The binder covered a surface of helices and strands on a HicB-like antitoxin domain protein from the Patescibacteria group, where nonpolar side chains lay among acidic ones. The binder was a nanobody, numbered here sequentially along its chain. All structures and effects came from computation, and none was confirmed by experiment.

Target sequence: MELNLSYSLPVTIFKEGDAFVAYSPALDLSTAGLSEQDAKRMFEEATQLFFEELAEMGTTESVLTDLGWEKEAGVFQPPMVVQQSMMQVRV

Starting nanobody: QVQLVESGGGLVQAGGSLRLSCAASGFTSRIIFEWWYRQAPGKEREWVAAISGGGGSTWYADSVKGRFTISRDNAKNTVYLQMNSLKPEDTAVYYCNVETLDGYGRQYYYWGQGTQVTVSA

Computed backbone of the complex, before any changes:
Amino acid sequence: MELNLSYSLPVTIFKEGDAFVAYSPALDLSTAGLSEQDAKRMFEEATQLFFEELAEMGTTESVLTDLGWEKEAGVFQPPMVVQQSMMQVRV
Amino acid sequence: QVQLVESGGGLVQAGGSLRLSCAASGFTSRIIFEWWYRQAPGKEREWVAAISGGGGSTWYADSVKGRFTISRDNAKNTVYLQMNSLKPEDTAVYYCNVETLDGYGRQYYYWGQGTQVTVSA
Repeated sequence: MELNLSYSLPVTIFKEGDAFVAYSPALDLSTAGLSEQDAKRMFEEATQLFFEELAEMGTTESVLTDLGWEKEAGVFQPPMVVQQSMMQVRV
Repeated sequence: QVQLVESGGGLVQAGGSLRLSCAASGFTSRIIFEWWYRQAPGKEREWVAAISGGGGSTWYADSVKGRFTISRDNAKNTVYLQMNSLKPEDTAVYYCNVETLDGYGRQYYYWGQGTQVTVSA
């Protein structure tokens, strides 16, 4: 099972009440902080712990595959980000 | 049965100190963050401090920086909040919160019942 040392992943930071929440659809992972900077730092920590847990449990391949990651030359690559936009929807 | 038990609250005069504890048991998932929140009467619950599950990183709200210290005893699975130089505005019910990841990378959050801290002028 091969992973790169680092990845560049999409992260959206939004506000929930007084907290800032960082979320990445590549991992379906979120965390919160009292500032954008704290949310980013905690997200980086959560990401490390995410991969450590998957490695310990032996679930890296199944979880990443379910999240849309694909192996290229034996190494997992995250889903490609094609576009980010704000869309109007009716309810 | 996941349990979080806070203790160490009480009545203290301004300038005093208290040490809160949060003992965690029954967790089968990886603990990634542990938090202290507080809620004063008539106010929203507010974030106070956080520590990573291994204890390597800590974060504090500006209102408590330099006065409060979060720490973890991994052997006892217990998180502490050392509160020094207490002020009347620190009066609140203090809650611990544990955030976990399961083996599929899903996040879960658990709350204790809270411990009262009252700081008299």

The first variant swapped W to Q at position 59 and T to S at position 100, and predicted binding was unchanged. In CDR2, the tryptophan had rested against target M42 and E45, whereas glutamine reached D38 and M42 and hydrogen-bonded to the L34 backbone. Binder position 100 made no lasting contact either way.

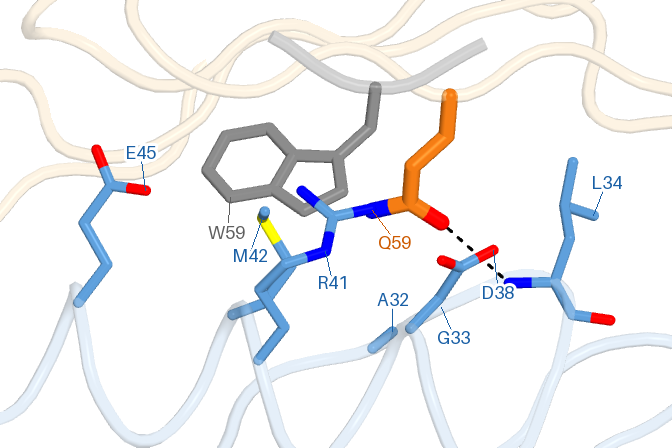
W to Q at position 59 near target L34, D38 and M42, with the old side chain gray, the new one orange and target residues blue. Throughout, dashed lines are the polar contacts of just the one model drawn; the discussion ignores those that don't recur across predictions.

Swapping R to T at position 30, G to V at position 103 and G to M at position 105 was predicted to be very harmful. The model could not place this binder reliably. Threonine could not replace the salt bridges from CDR1 to target E52, E53 and E56, though either glycine swap may also have mattered.

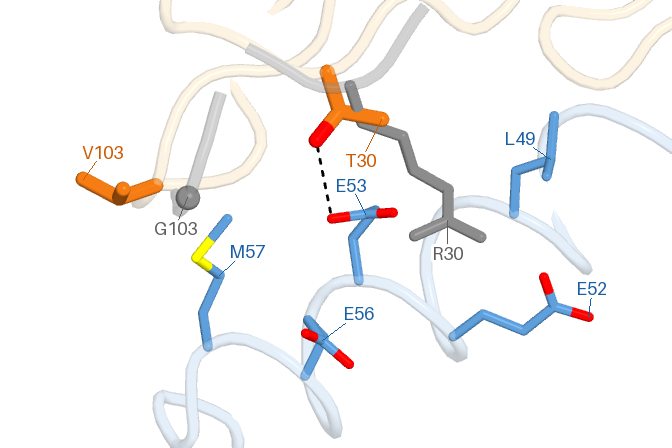
R to T at position 30 and G to V at position 103, with target E52, E53, E56 and M57.

With F to Y at position 33, D to A at position 102 and Y to Q at position 109, the modelled interaction got far weaker. No dependable pose emerged. Binder F33 had nestled against target M42, E45 and A46, where an added hydroxyl might fit poorly. The other swapped residues had only grazed the target.

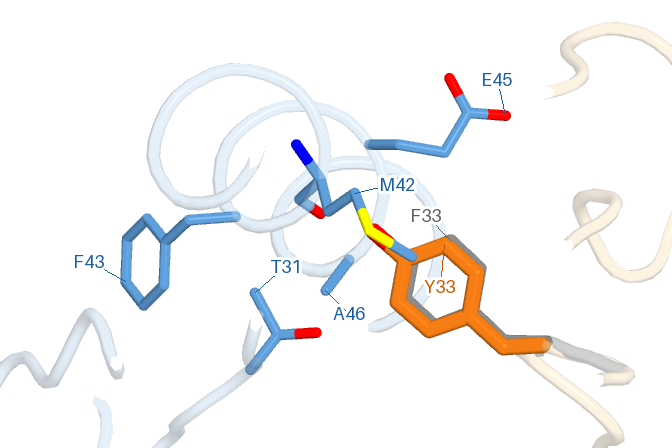
F to Y at position 33, overlaid on the earlier pose, near target M42, E45 and A46.

Combining G to I at position 54, W to Q at position 59 and E to D at position 99 was predicted to stabilize the complex. Isoleucine gave CDR2 a new hydrophobic contact with target L49, glutamine again bonded to the target's L34 backbone, and binder position 99 still only brushed target S30. The new contact was a plausible cause, though not isolated. This became the best design so far, and all three swaps were carried forward.

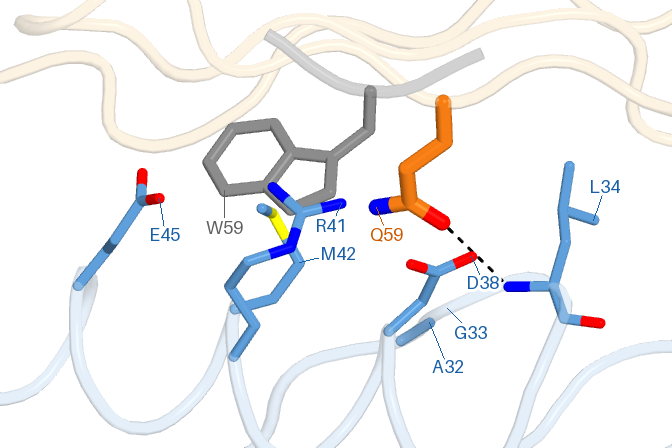
W to Q at position 59, with target L34, D38, M42 and E45.

Predicted binding was sharply reduced by I to R at position 54 with G to Y at position 105. The binder's placement became uncertain. Arginine may have suited target L49 poorly, or tyrosine may have crowded target F50 and L54.

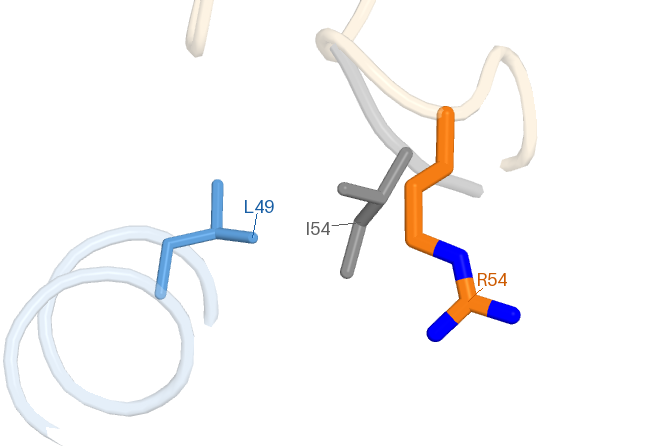
I to R at position 54, overlaid on the earlier pose, beside target L49.

The pair F to N at position 33 and I to F at position 54 was predicted to be harmless. Asparagine largely gave up the ring's contacts with target T31, M42 and A46, while the new phenylalanine still covered L49. Binder W47 and S52 gained contacts, perhaps compensating.

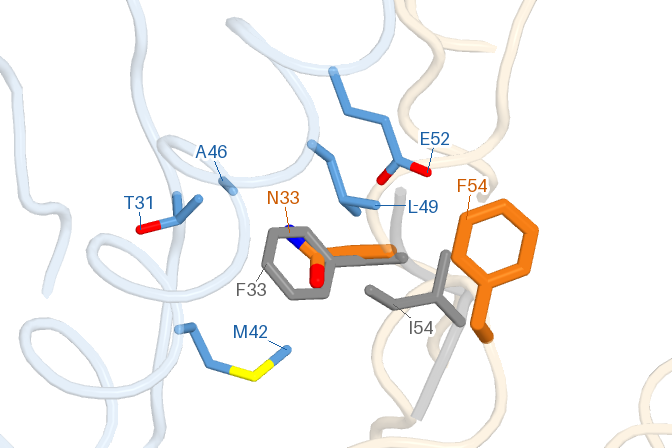
F to N at position 33 and I to F at position 54, with target T31, M42, A46 and L49.

The modelled interaction got weaker with D to T at position 99 and D to N at position 102. Neither CDR3 aspartate had done more than skim the target, but binder R30 lost its salt bridge to target E56, suggesting an indirect effect.

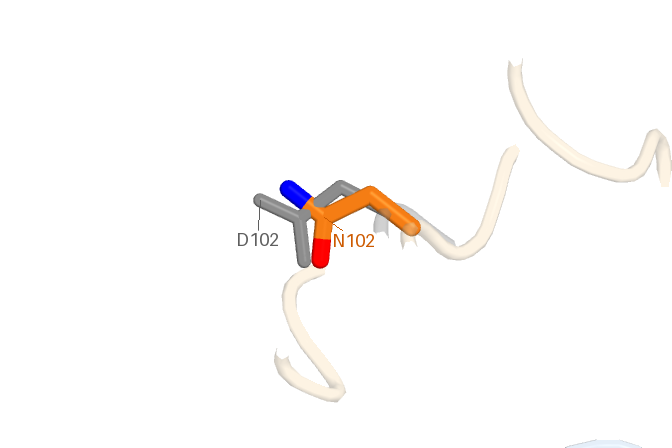
D to N at position 102, with no target residue near enough to draw.

Together, F to Y at position 33, G to F at position 103 and Q to F at position 107 were predicted to destabilize the complex severely. No trustworthy structure resulted. Tyrosine at binder position 33 was again a suspect, but phenylalanine also lacked the amide with which binder Q107 had hydrogen-bonded to target S30.

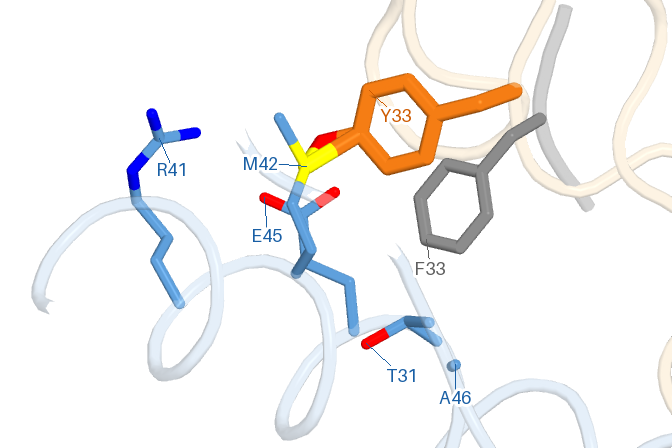
F to Y at position 33, among target T31, M42, E45 and A46.

A variant with S to I at position 57, L to I at position 101 and D to M at position 102 had reduced predicted binding. Both isoleucines touched more of the target, yet binder position 57 lost its hydrogen bond to target E45, and binder Y104 left target T59 and V63. Extra packing apparently did not repay those losses.

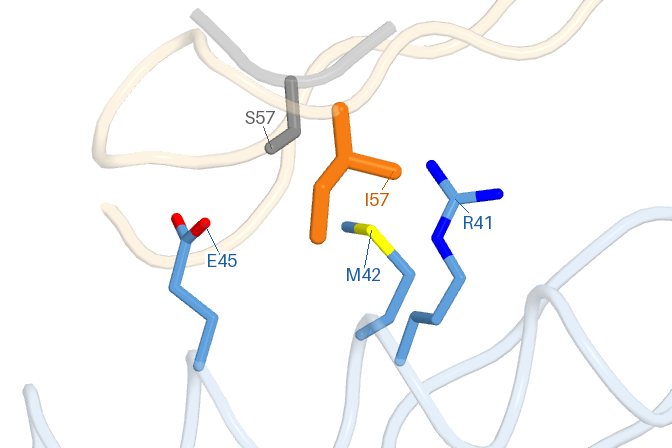
S to I at position 57, with target R41, M42 and E45.

Swapping Q to W at position 59, Y to G at position 104 and Y to E at position 108 was predicted to be harmful. Tryptophan dropped the hydrogen bond to the target's L34 backbone, and glycine surrendered most of the tyrosine's contact with target T59 and V63. Binder R30 also lost its salt bridge to target E53.

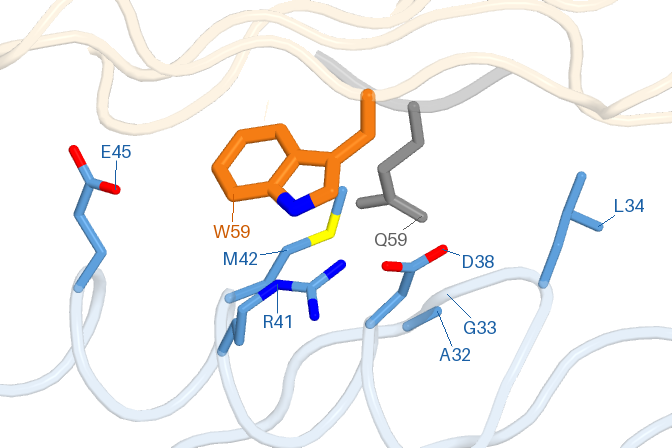
Q to W at position 59, near target L34, D38 and M42.

With S to P at position 52, T to K at position 58 and D to I at position 99, predicted binding was reduced. Proline met target M42 but could not keep the serine's hydrogen bond to E45. The other swaps removed only marginal contacts.

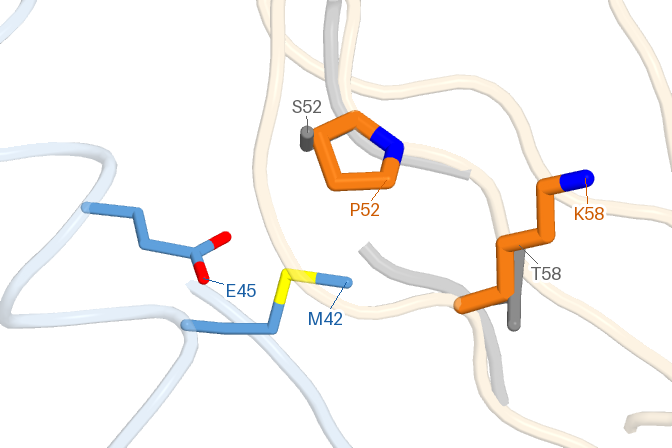
S to P at position 52 and T to K at position 58, with target M42 and E45.

After F to W at position 33 and Y to N at position 109, the modelled interaction stayed about the same. The larger ring still lay against target T31 and M42, though no longer A46. Binder position 109 lost its hydrogen bond to target S30 without evident net cost.

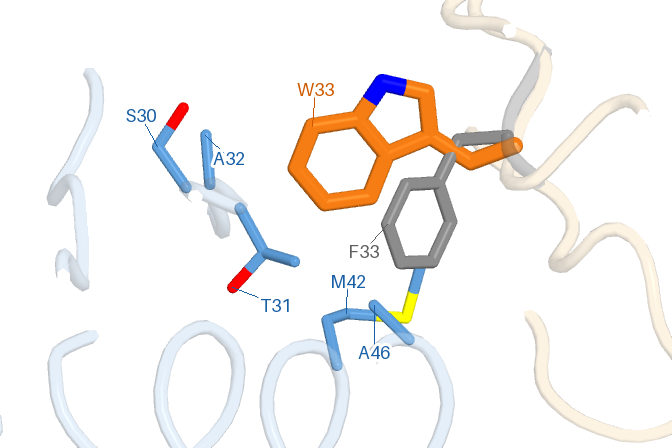
F to W at position 33, near target T31, M42 and A46.

The set F to L at position 33, D to Q at position 102 and G to F at position 103 was predicted to be strongly destabilizing. The model found no convincing arrangement. Since binder position 33 had accepted both smaller and larger residues, suspicion fell on phenylalanine at position 103, where the backbone had bonded to target T59.

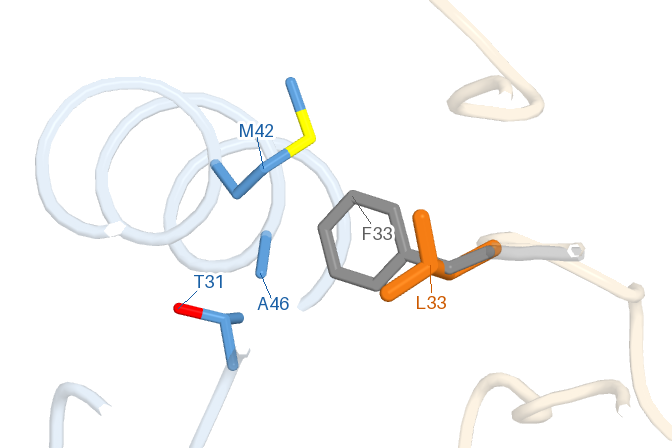
F to L at position 33, overlaid on the earlier pose, with target T31, M42 and A46.

Pairing W to I at position 35 with T to S at position 100 was predicted to be helpful. The tryptophan had covered target A32, G33 and L34, while neither new residue made steady contact. Binder framework residue W47 now reached target A19, A32 and G33, so removing bulk may have let it settle against the strands. Both swaps were kept in the new best design so far.

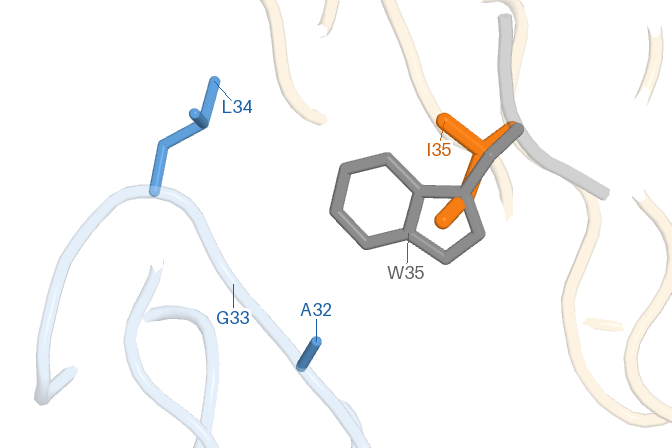
W to I at position 35, beside target A32, G33 and L34.

Predicted binding was unchanged by I to V at position 32 with G to H at position 103. Valine touched target A46 instead of L49. Histidine kept the backbone bond to target T59, hydrogen-bonded to E53 and leaned on M57, so this CDR3 site could accommodate a side chain.

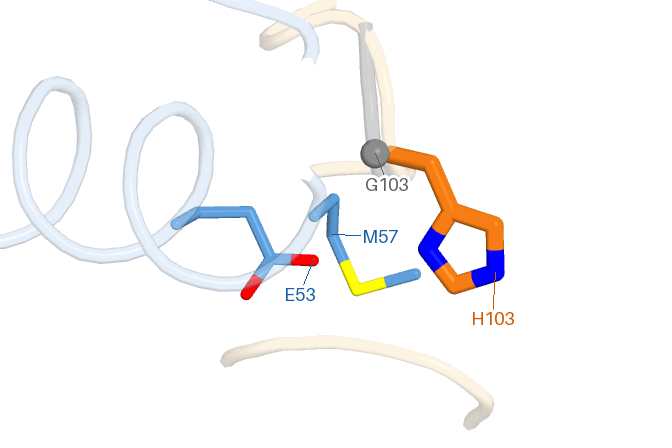
G to H at position 103, with target E53 and M57.

The swaps R to Y at position 30, I to H at position 54 and G to N at position 103 weakened the modelled interaction. Tyrosine kept the arginine's packing and hydrogen-bonded to target E56, but the salt bridges vanished, a likely cost on this acidic helix. Histidine bonded to target E52 while losing E45 and Q48, and asparagine preserved the backbone bond to T59.

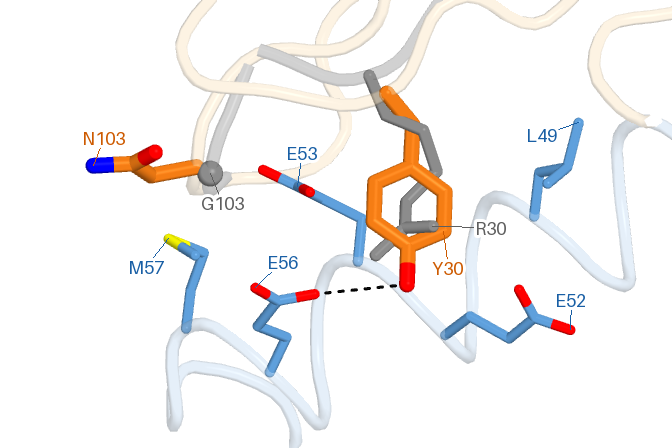
R to Y at position 30 and G to N at position 103, with target E52, E53, E56 and M57.

With L to I at position 101 and Y to N at position 109, predicted binding was improved. Isoleucine touched target L29 as well as F50, while asparagine gave up the hydrogen bond to target S30. A closer hydrophobic fit may have helped, although each swap had earlier appeared in a variant that brought no gain. Both were carried into the best design so far.

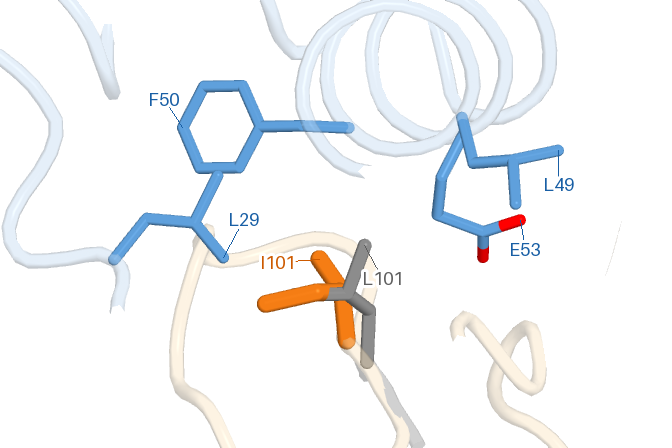
L to I at position 101, among target L29, L49, F50 and E53.

Swapping S to V at position 29 and Q to W at position 59 was predicted to be very harmful. Valine lost only a glancing contact with target E53. Tryptophan bonded to target D38 but abandoned the backbone bonds to A32 and L34, and binder W47 lost target A19 and A32. Since the first variant showed little preference at position 59, glutamine's value may have depended on the surrounding swaps.

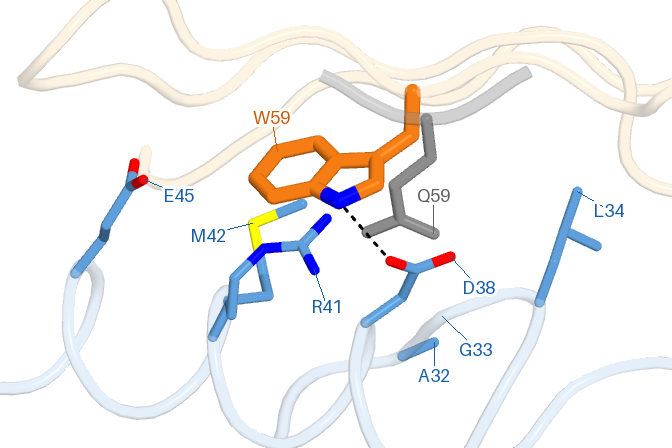
Q to W at position 59, with target A32, L34, D38 and M42.

The best design overall carried I35, I54, Q59, D99, S100, I101 and N109. Its interface was modelled with confidence, and its predicted binding was much improved over the start.

Final nanobody: QVQLVESGGGLVQAGGSLRLSCAASGFTSRIIFEIWYRQAPGKEREWVAAISGIGGSTQYADSVKGRFTISRDNAKNTVYLQMNSLKPEDTAVYYCNVDSIDGYGRQYNYWGQGTQVTVSA

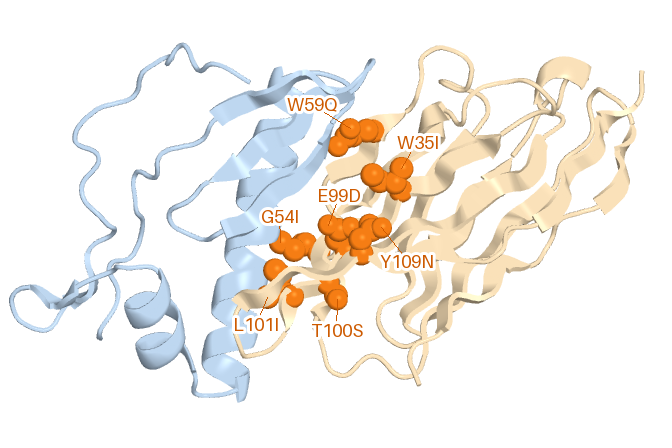
The final complex, with the target pale blue, the binder pale orange and side chains that differ from the start as orange spheres.

The predictions favored a positive charge at binder position 30, facing target E52, E53 and E56. They favored hydrophobic binder residues nearby: I32 and I54 against target L49, and I101 against target L29 and F50. Binder F33 covered target T31 and M42, though asparagine and tryptophan were tolerated. Small hydroxyl side chains at binder positions 52 and 57 suited target E45. Along the target's strands, the preferred binder combined W47 with a smaller residue at position 35, and used the amides of Q59 and Q107 to bond to the target backbone.

The predictions argued against removing those salt bridges and hydrogen bonds. Because swaps always came in groups, other warnings were tentative: tyrosine at binder position 33, arginine at 54, valine or phenylalanine at 103, and large side chains at 105 appeared only in variants with far weaker predicted binding.